# Side-chain substitutions in a minibinder against a putative 3-methyladenine DNA glycosylase

The target is a putative 3-methyladenine DNA glycosylase from Pseudomonadota.

Target sequence: MRRSKTAAPWPGTIVPRAFFNRMATEVAPQLLNKILAAADGRAGRIVEVEAYAGALDPAAHTYRGKTPRNATMFGPPGHFYVYFTYGMHWCCNCVCGPDGAGTGVLIRALEPLHGLEQMRAARPPRTRDRDLCRGPARLTQAMGIGGAQDGVDLVGARDGFAIVDDGMAPPADLAGGPRIGIRVGQDLPWRWSVPGNRYVSGAVPRI

Starting binder sequence: SRFERRLRQIREALAEQGFENVSRDTIVELMLDLSDALEEAPIEDEDFNLENVMFYRDEDGDPAVAFRDPDGRVFRAR

Predicted complex (target, then binder):
Amino acid sequence: MRRSKTAAPWPGTIVPRAFFNRMATEVAPQLLNKILAAADGRAGRIVEVEAYAGALDPAAHTYRGKTPRNATMFGPPGHFYVYFTYGMHWCCNCVCGPDGAGTGVLIRALEPLHGLEQMRAARPPRTRDRDLCRGPARLTQAMGIGGAQDGVDLVGARDGFAIVDDGMAPPADLAGGPRIGIRVGQDLPWRWSVPGNRYVSGAVPRI
Amino acid sequence: SRFERRLRQIREALAEQGFENVSRDTIVELMLDLSDALEEAPIEDEDFNLENVMFYRDEDGDPAVAFRDPDGRVFRAR
Repeated sequence: MRRSKTAAPWPGTIVPRAFFNRMATEVAPQLLNKILAAADGRAGRIVEVEAYAGALDPAAHTYRGKTPRNATMFGPPGHFYVYFTYGMHWCCNCVCGPDGAGTGVLIRALEPLHGLEQMRAARPPRTRDRDLCRGPARLTQAMGIGGAQDGVDLVGARDGFAIVDDGMAPPADLAGGPRIGIRVGQDLPWRWSVPGNRYVSGAVPRI
Repeated sequence: SRFERRLRQIREALAEQGFENVSRDTIVELMLDLSDALEEAPIEDEDFNLENVMFYRDEDGDPAVAFRDPDGRVFRAR
């Protein structure tokens, strides 16, 4: 049975494994403006990320070491780590650093680029296009990412997903900010977003 | 599935708070809004409890959801 894709052009150049084989805190801001692409034609620009630094990071799933749940994070870089939480949603991460590091980058939001009709069909019928991928749970639902995508090789790109570069640079001189939804390590500045981008998750202040 | 079980639990919580006959699509929207609220709250998966989920009607009269953390802070997607 054939596994190779011969006809699906990616909307950019596949980001190489060496890019991911670095500290998650270095990789995370450089993922901004890269594209998460599915072989079925869905694609979104990465506009918000968080870094989780493993044994140095009390907020990381991997802080206390490898478990069956987080085992993928301890594998090779450039793979998805996908986990289910609150009984409600999936979160997807890019594994970073050499095998055994246990570090990665959570993708928190995408700007939808391609395959919007498929994204809409995967979301409730009245979802505004602005909200399709505006949060970790929203983007995994819109992109068709769930437990079957845990361990997907984003560099080999034979398992239906890739991270690609279309030439748009990450924002320059970007300071990190506090991560969202953590109990410890709240002073660590390991969340980055494209400034002013309307697809970034989190509330604009109410009036 | 765990998702379907959670969906049924949300439907029951809605009914308990006076929101009956809420469509599946609306419940899925509320679950995603709740996920966004939980992402902002400093709470772990293991500490999540539906008893701290509040339903209300928004400015348009549509069902909406918020989460109240142990410190009494309220989180909502919009």

All structures here are computed models, so every effect on binding is a prediction rather than a measurement.

## Round 1: E44Q

Carrying E44Q, the binder forms a predicted interaction with the target that is stronger than that of the starting design. This loop position lies against target Arg183 both before and after, while binder Asp45 loses a hydrogen bond to target Thr85. Removing a negative charge beside an arginine is not an obvious gain, and the contacts do not explain it. The variant becomes the baseline.

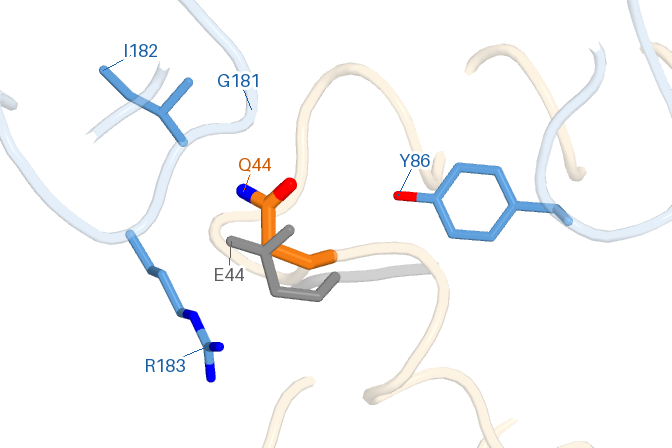
E44Q beside target Tyr86, Gly181 and Arg183, with the old side chain gray, the new one orange and target residues blue. Here and below, any dashes link polar atoms that lie close in one sampled model; the text follows the consensus of the predictions, so the two can differ.

## Round 2: S23P/P42R/D45P

With S23P/P42R/D45P, the binder is expected to attach more firmly than the baseline. All three are loop positions, and residue 23 has no lasting target contact. Pro42 touched target Arg183, whereas Arg42 reaches Gly181 and Gln186. Pro45 stays against target Tyr86 but gives up the aspartate's hydrogen bond there and its salt bridge to Arg69. Binder Gln44 now hydrogen-bonds to the backbone of target Gly181.

A better-seated loop may outweigh the lost bonds, although no single substitution can be credited. All three are carried forward.

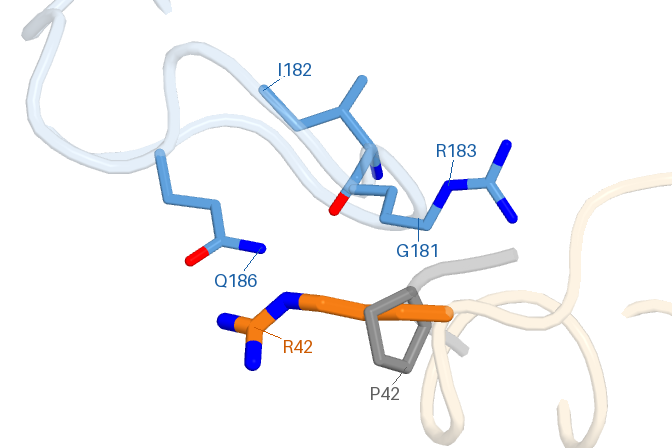
P42R with target Gly181, Ile182, Arg183 and Gln186.

## Round 3: I10F/A13L/L32F

With I10F/A13L/L32F, predicted affinity stays about level. In the first helix, Phe10 reaches target Met88 as binder Phe3 loses it, and residue 13 remains off the interface. In the second helix, Phe32 trades target Pro124 for Gln141, and binder Glu29 gains salt bridges to target Arg123 and Arg138. These new contacts bring no net benefit, and the baseline stands.

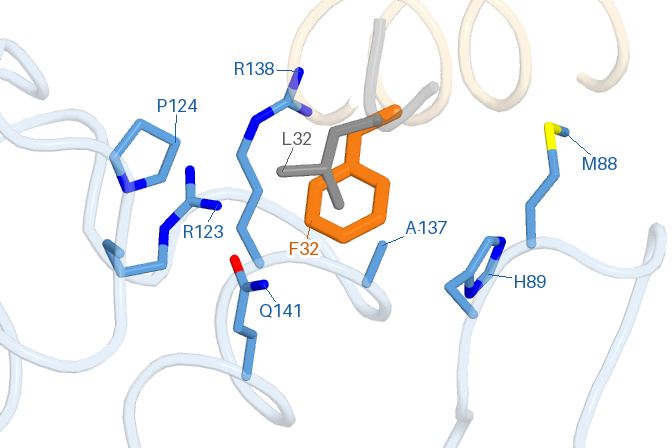
L32F among target His89, Arg123, Pro124, Ala137, Arg138 and Gln141.

## Round 4: L32F/S35A

Built from the baseline, the L32F/S35A variant is the stronger predicted binder. Phe32 keeps the leucine's contacts with target His89, Ala137 and Arg138, releases Pro124 and adds Arg123 and Gln141. Binder Glu29 again pairs with both arginines, and Glu39 settles against target Gly181. One helical turn from Phe32, Ala35 only grazes the target, as the serine did.

An aromatic ring suits a surface lined by histidine and arginine, and alanine favors a helix. Since L32F gave no gain with its previous partners, the credit stays with the pair, which joins the baseline.

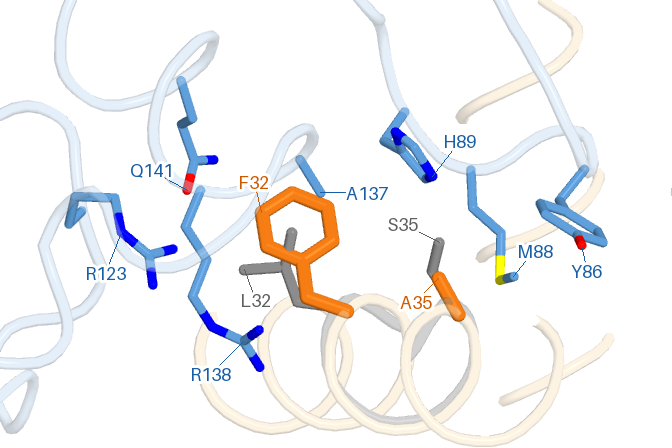
L32F and S35A with target Met88, His89, Arg123, Arg138 and Gln141.

## Round 5: D25S/L38A/E39Q

In silico, the affinity of D25S/L38A/E39Q falls far below that of the baseline. Along the second helix, Ser25 loses target Pro125, and Ala38 offers target Tyr86 a much smaller side chain. Gln39 retains the backbone hydrogen bond to target Gly181 but loses Ile180 and the salt bridge to Arg108. Lost charge pairing and thinner packing could both contribute. The variant is set aside.

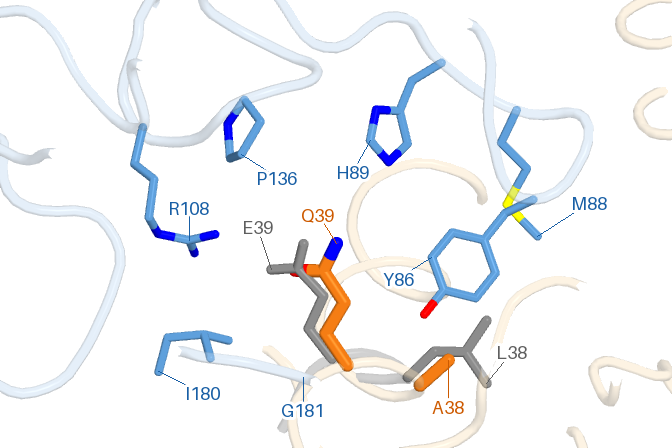
E39Q and L38A near target Tyr86, Arg108, Ile180 and Gly181.

## Round 6: F32E/A77V

With F32E/A77V in place, the binder plausibly binds far worse, and the model cannot place it reliably. Phe32 had filled the site between target His89 and the Ala137–Gln141 helix, while Ala77, near the binder's C-terminus, only brushed target Ala203 and Val204. Glutamate may be a poor replacement for hydrophobic bulk even among arginines, but there are no dependable contacts to confirm this. Neither substitution is kept.

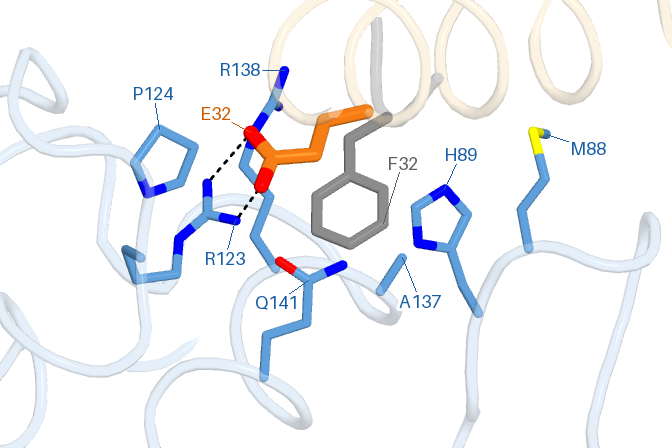
F32E with target His89, Arg123, Ala137, Arg138 and Gln141.

## Round 7: L34Y/R42G/I43V

Carrying L34Y/R42G/I43V, the binder forms a much weaker modeled interaction than the baseline. In the second helix, Tyr34 largely loses the leucine's contact with target Met88. Gly42 forfeits the hydrogen bond to target Gln186 and may loosen the loop. Val43 preserves the backbone hydrogen bond to target Tyr86, although binder Phe48 shifts from that tyrosine to Met88. The baseline is retained.

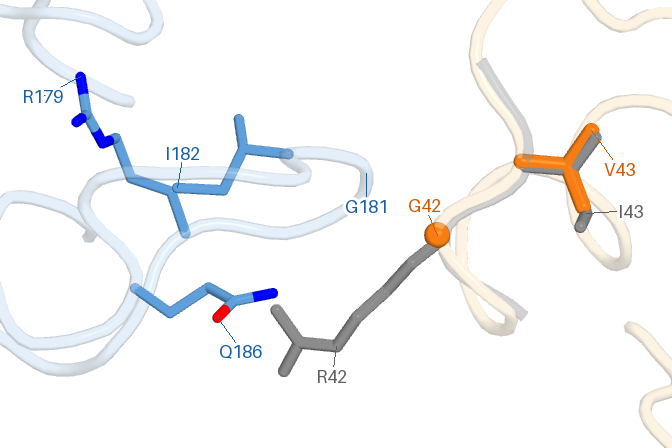
R42G and I43V near target Arg179, Gly181, Ile182 and Gln186.

## Round 8: F67Y

With F67Y, the binder is predicted to attach far less firmly. Neither side chain at this strand position has a lasting target contact, yet binder Phe3 loses target Phe84, and binder Glu29 loses its salt bridges to target Arg123 and Arg138. The added hydroxyl may disturb the binder's own packing and shift its helices, an indirect effect that can only be inferred. Phe67 stays.

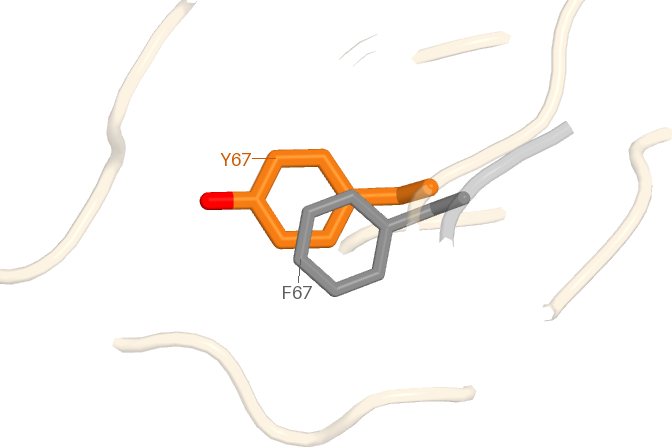
F67Y, with no target residue close enough to be drawn.

## Round 9: F32W/R76Y

Given F32W/R76Y, predicted affinity drops sharply. Trp32 keeps target His89 and Gln141 and touches Pro124, but loses Arg123, Ala137 and Arg138, suggesting that the indole is too large to sit as the phenyl ring did. Near the C-terminus, Tyr76 loses a marginal contact with target Ala203, and binder Arg78 approaches target Arg134, a potentially repulsive pairing. Either substitution could be responsible, and both are dropped.

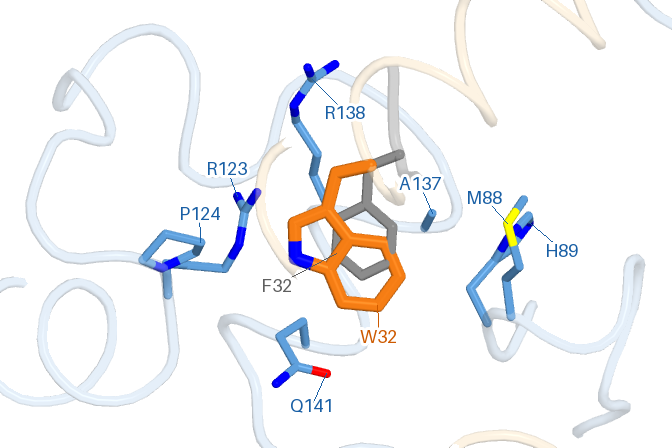
F32W beside target His89, Pro124, Ala137, Arg138 and Gln141.

## Round 10: D36E/L38F/R42K

The D36E/L38F/R42K variant is a weaker predicted binder than the baseline. In the second helix, Glu36 preserves the salt bridge to target Arg138, and Phe38 still meets Tyr86. Lys42 touches target Gln186 without the arginine's hydrogen bond, while binder Leu34 loses target Met88 and binder Phe48 moves onto it from Tyr86. Preserving charge and hydrophobicity seems insufficient when shape changes. The baseline is unchanged.

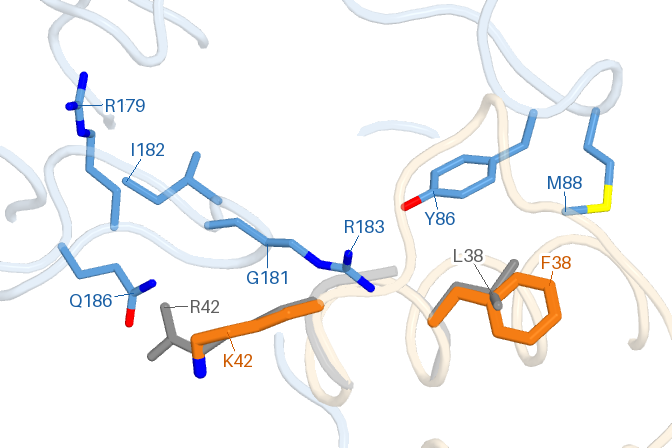
R42K and L38F with target Tyr86, Met88, Gly181 and Gln186.

## Round 11: R2K/F3Y/R76Y

For R2K/F3Y/R76Y, computed affinity declines relative to the baseline. At the start of the first helix, Lys2 only skims target Phe84, against which the arginine rested. Tyr3 keeps target Phe84 and Met88 but brings a hydroxyl to this nonpolar patch, and Tyr76 again stays clear of the target. R76Y also featured in round 9, so it may share the blame. None is adopted.

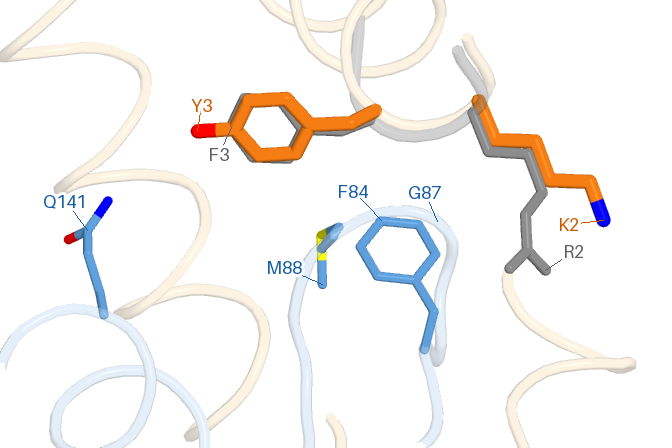
F3Y and R2K near target Phe84, Gly87 and Met88.

## Round 12: I43V

With I43V alone, the binder plausibly binds about as well as the baseline. This loop residue hydrogen-bonds to target Tyr86 through its backbone, which valine does equally well. Binder Phe48 loses its contact with that tyrosine at no evident cost. The decline in round 7 therefore probably involves L34Y, R42G or both. The baseline keeps Ile43.

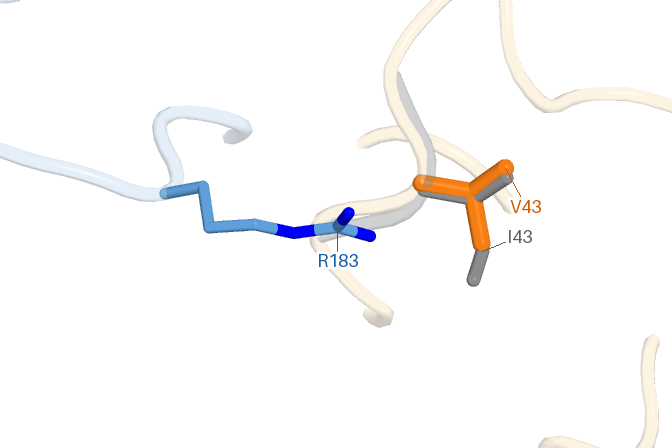
I43V beside target Arg183.

## Round 13: R2Y/A37R/R42S

Carrying R2Y/A37R/R42S, the binder makes a far weaker predicted interaction than the baseline. Tyr2 has only a glancing contact with target Phe84, and position 37 in the second helix remains off the interface. Ser42 hydrogen-bonds to the backbone of target Ile182 instead of reaching Gln186. Binder Phe3, Arg6 and Leu34 also lose interactions with the target's Phe84–Met88 segment, suggesting a wider disturbance. The variant is discarded.

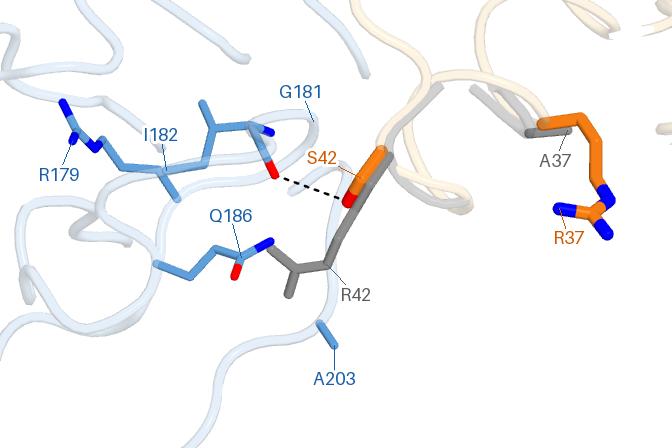
R42S and A37R with target Gly181, Ile182, Gln186 and Ala203.

## Round 14: F32L/D33S/A35R

With F32L/D33S/A35R, the binder is expected to attach about as firmly as the baseline. In the second helix, Leu32 keeps the phenylalanine's target contacts except Arg123. Ser33 and binder Glu29 both lack the former salt bridges to target Arg138, while Arg35 reaches target Tyr86. This new contact may offset the losses, or those salt bridges may contribute little. The baseline stands.

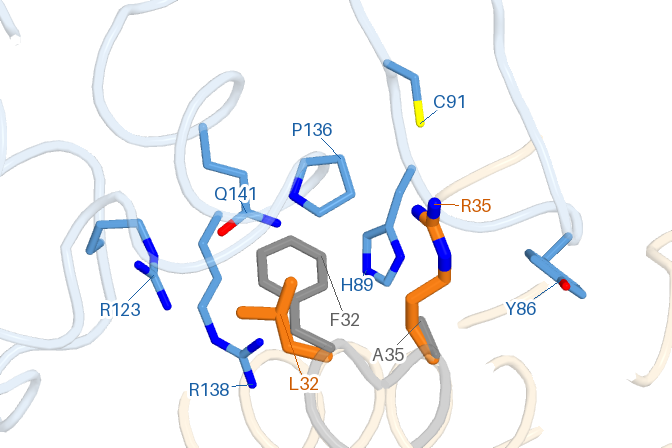
F32L and A35R near target Tyr86, His89, Arg138 and Gln141.

## Round 15: L34G/E40D/D62N

Under L34G/E40D/D62N, predicted affinity falls steeply, and no reliable bound arrangement emerges. In the baseline's second helix, Leu34 covers target Met88 and Glu40 touches Ala203, whereas Asp62, in a strand, has no lasting target contact. Glycine removes a hydrophobic side chain and tends to destabilize helices, making it a reasonable but unproven cause. None is carried forward.

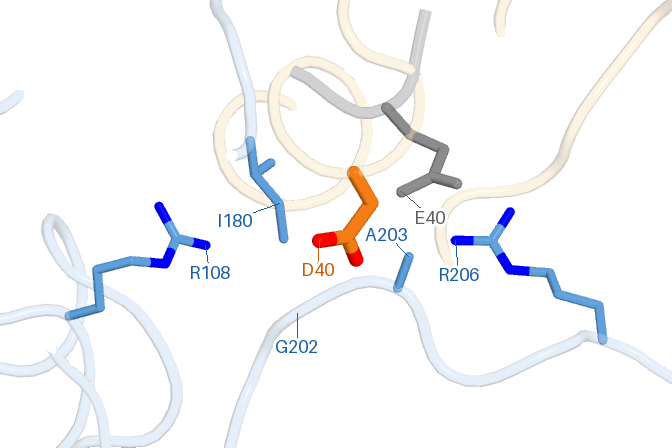
E40D near target Arg108, Ile180, Ala203 and Arg206.

## Round 16: R42Y/F48L/D62N

Made from the same baseline, R42Y/F48L/D62N is a much weaker predicted binder. In the loop, Tyr42 touches target Gln186 without hydrogen-bonding to it, and Leu48 only grazes target Tyr86 and Met88. Asn62 remains off the interface, while binder Arg78 nears the like-charged target Arg138. Every replacement of Arg42 loses the Gln186 hydrogen bond and accompanies a decline, though always alongside other substitutions. The baseline is retained.

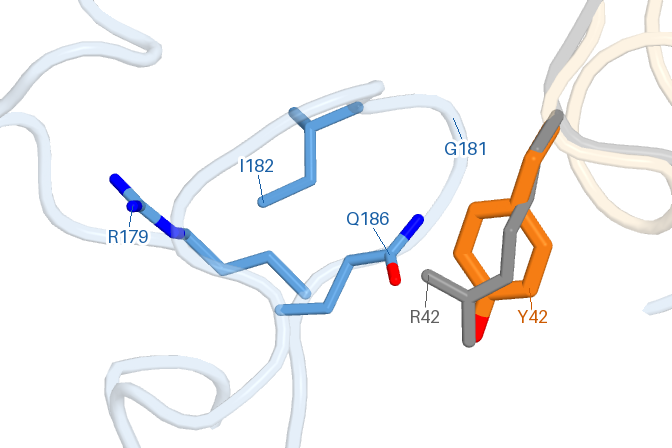
R42Y with target Arg179, Gly181, Ile182 and Gln186.

## The resulting design and what the predictions favor

The best design is the round 4 variant, S23P/L32F/S35A/P42R/E44Q/D45P relative to the start. It has a confidently modeled interface and is predicted to bind far better than the starting design.

Final binder sequence: SRFERRLRQIREALAEQGFENVPRDTIVELMFDLADALEEARIQPEDFNLENVMFYRDEDGDPAVAFRDPDGRVFRAR

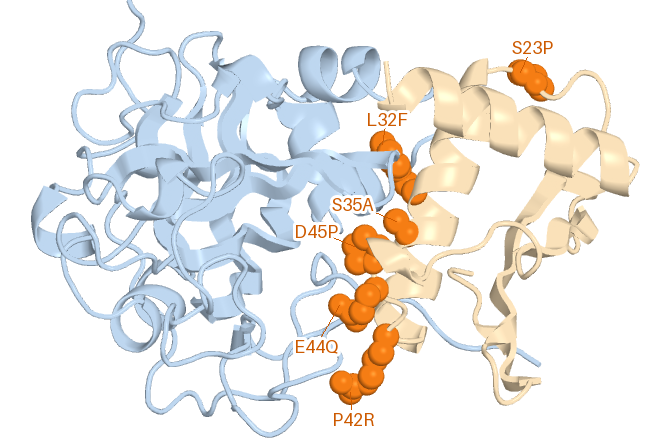
The whole final complex, with the target pale blue, the binder pale orange and side chains that differ from the start as orange spheres.

The predictions favor close, largely nonpolar packing over the target's Phe84–Met88 segment, supplied by binder Arg2, Phe3, Arg6, Met31, Leu34, Leu38 and Pro45. Beside target His89 and Ala137, binder position 32 suits phenylalanine or leucine. Acidic binder residues complement the target's arginines: Glu39 pairs with Arg108, Asp36 with Arg138 and Asp47 with Arg183, while the bridges from Glu29 and Asp33 to Arg138 appear more negotiable. In the binder's loop, the models favor arginine at 42 for target Gln186, glutamine over glutamate at 44, and either isoleucine or valine at 43.

The clearest substitution to avoid is F67Y, which is costly on its own despite lying outside the interface. Combined substitutions also argue, less directly, against glutamate or tryptophan at 32, glycine or tyrosine at 34, tyrosine at 76, trimming Leu38 while neutralizing Glu39, and replacing Arg2 or Arg42.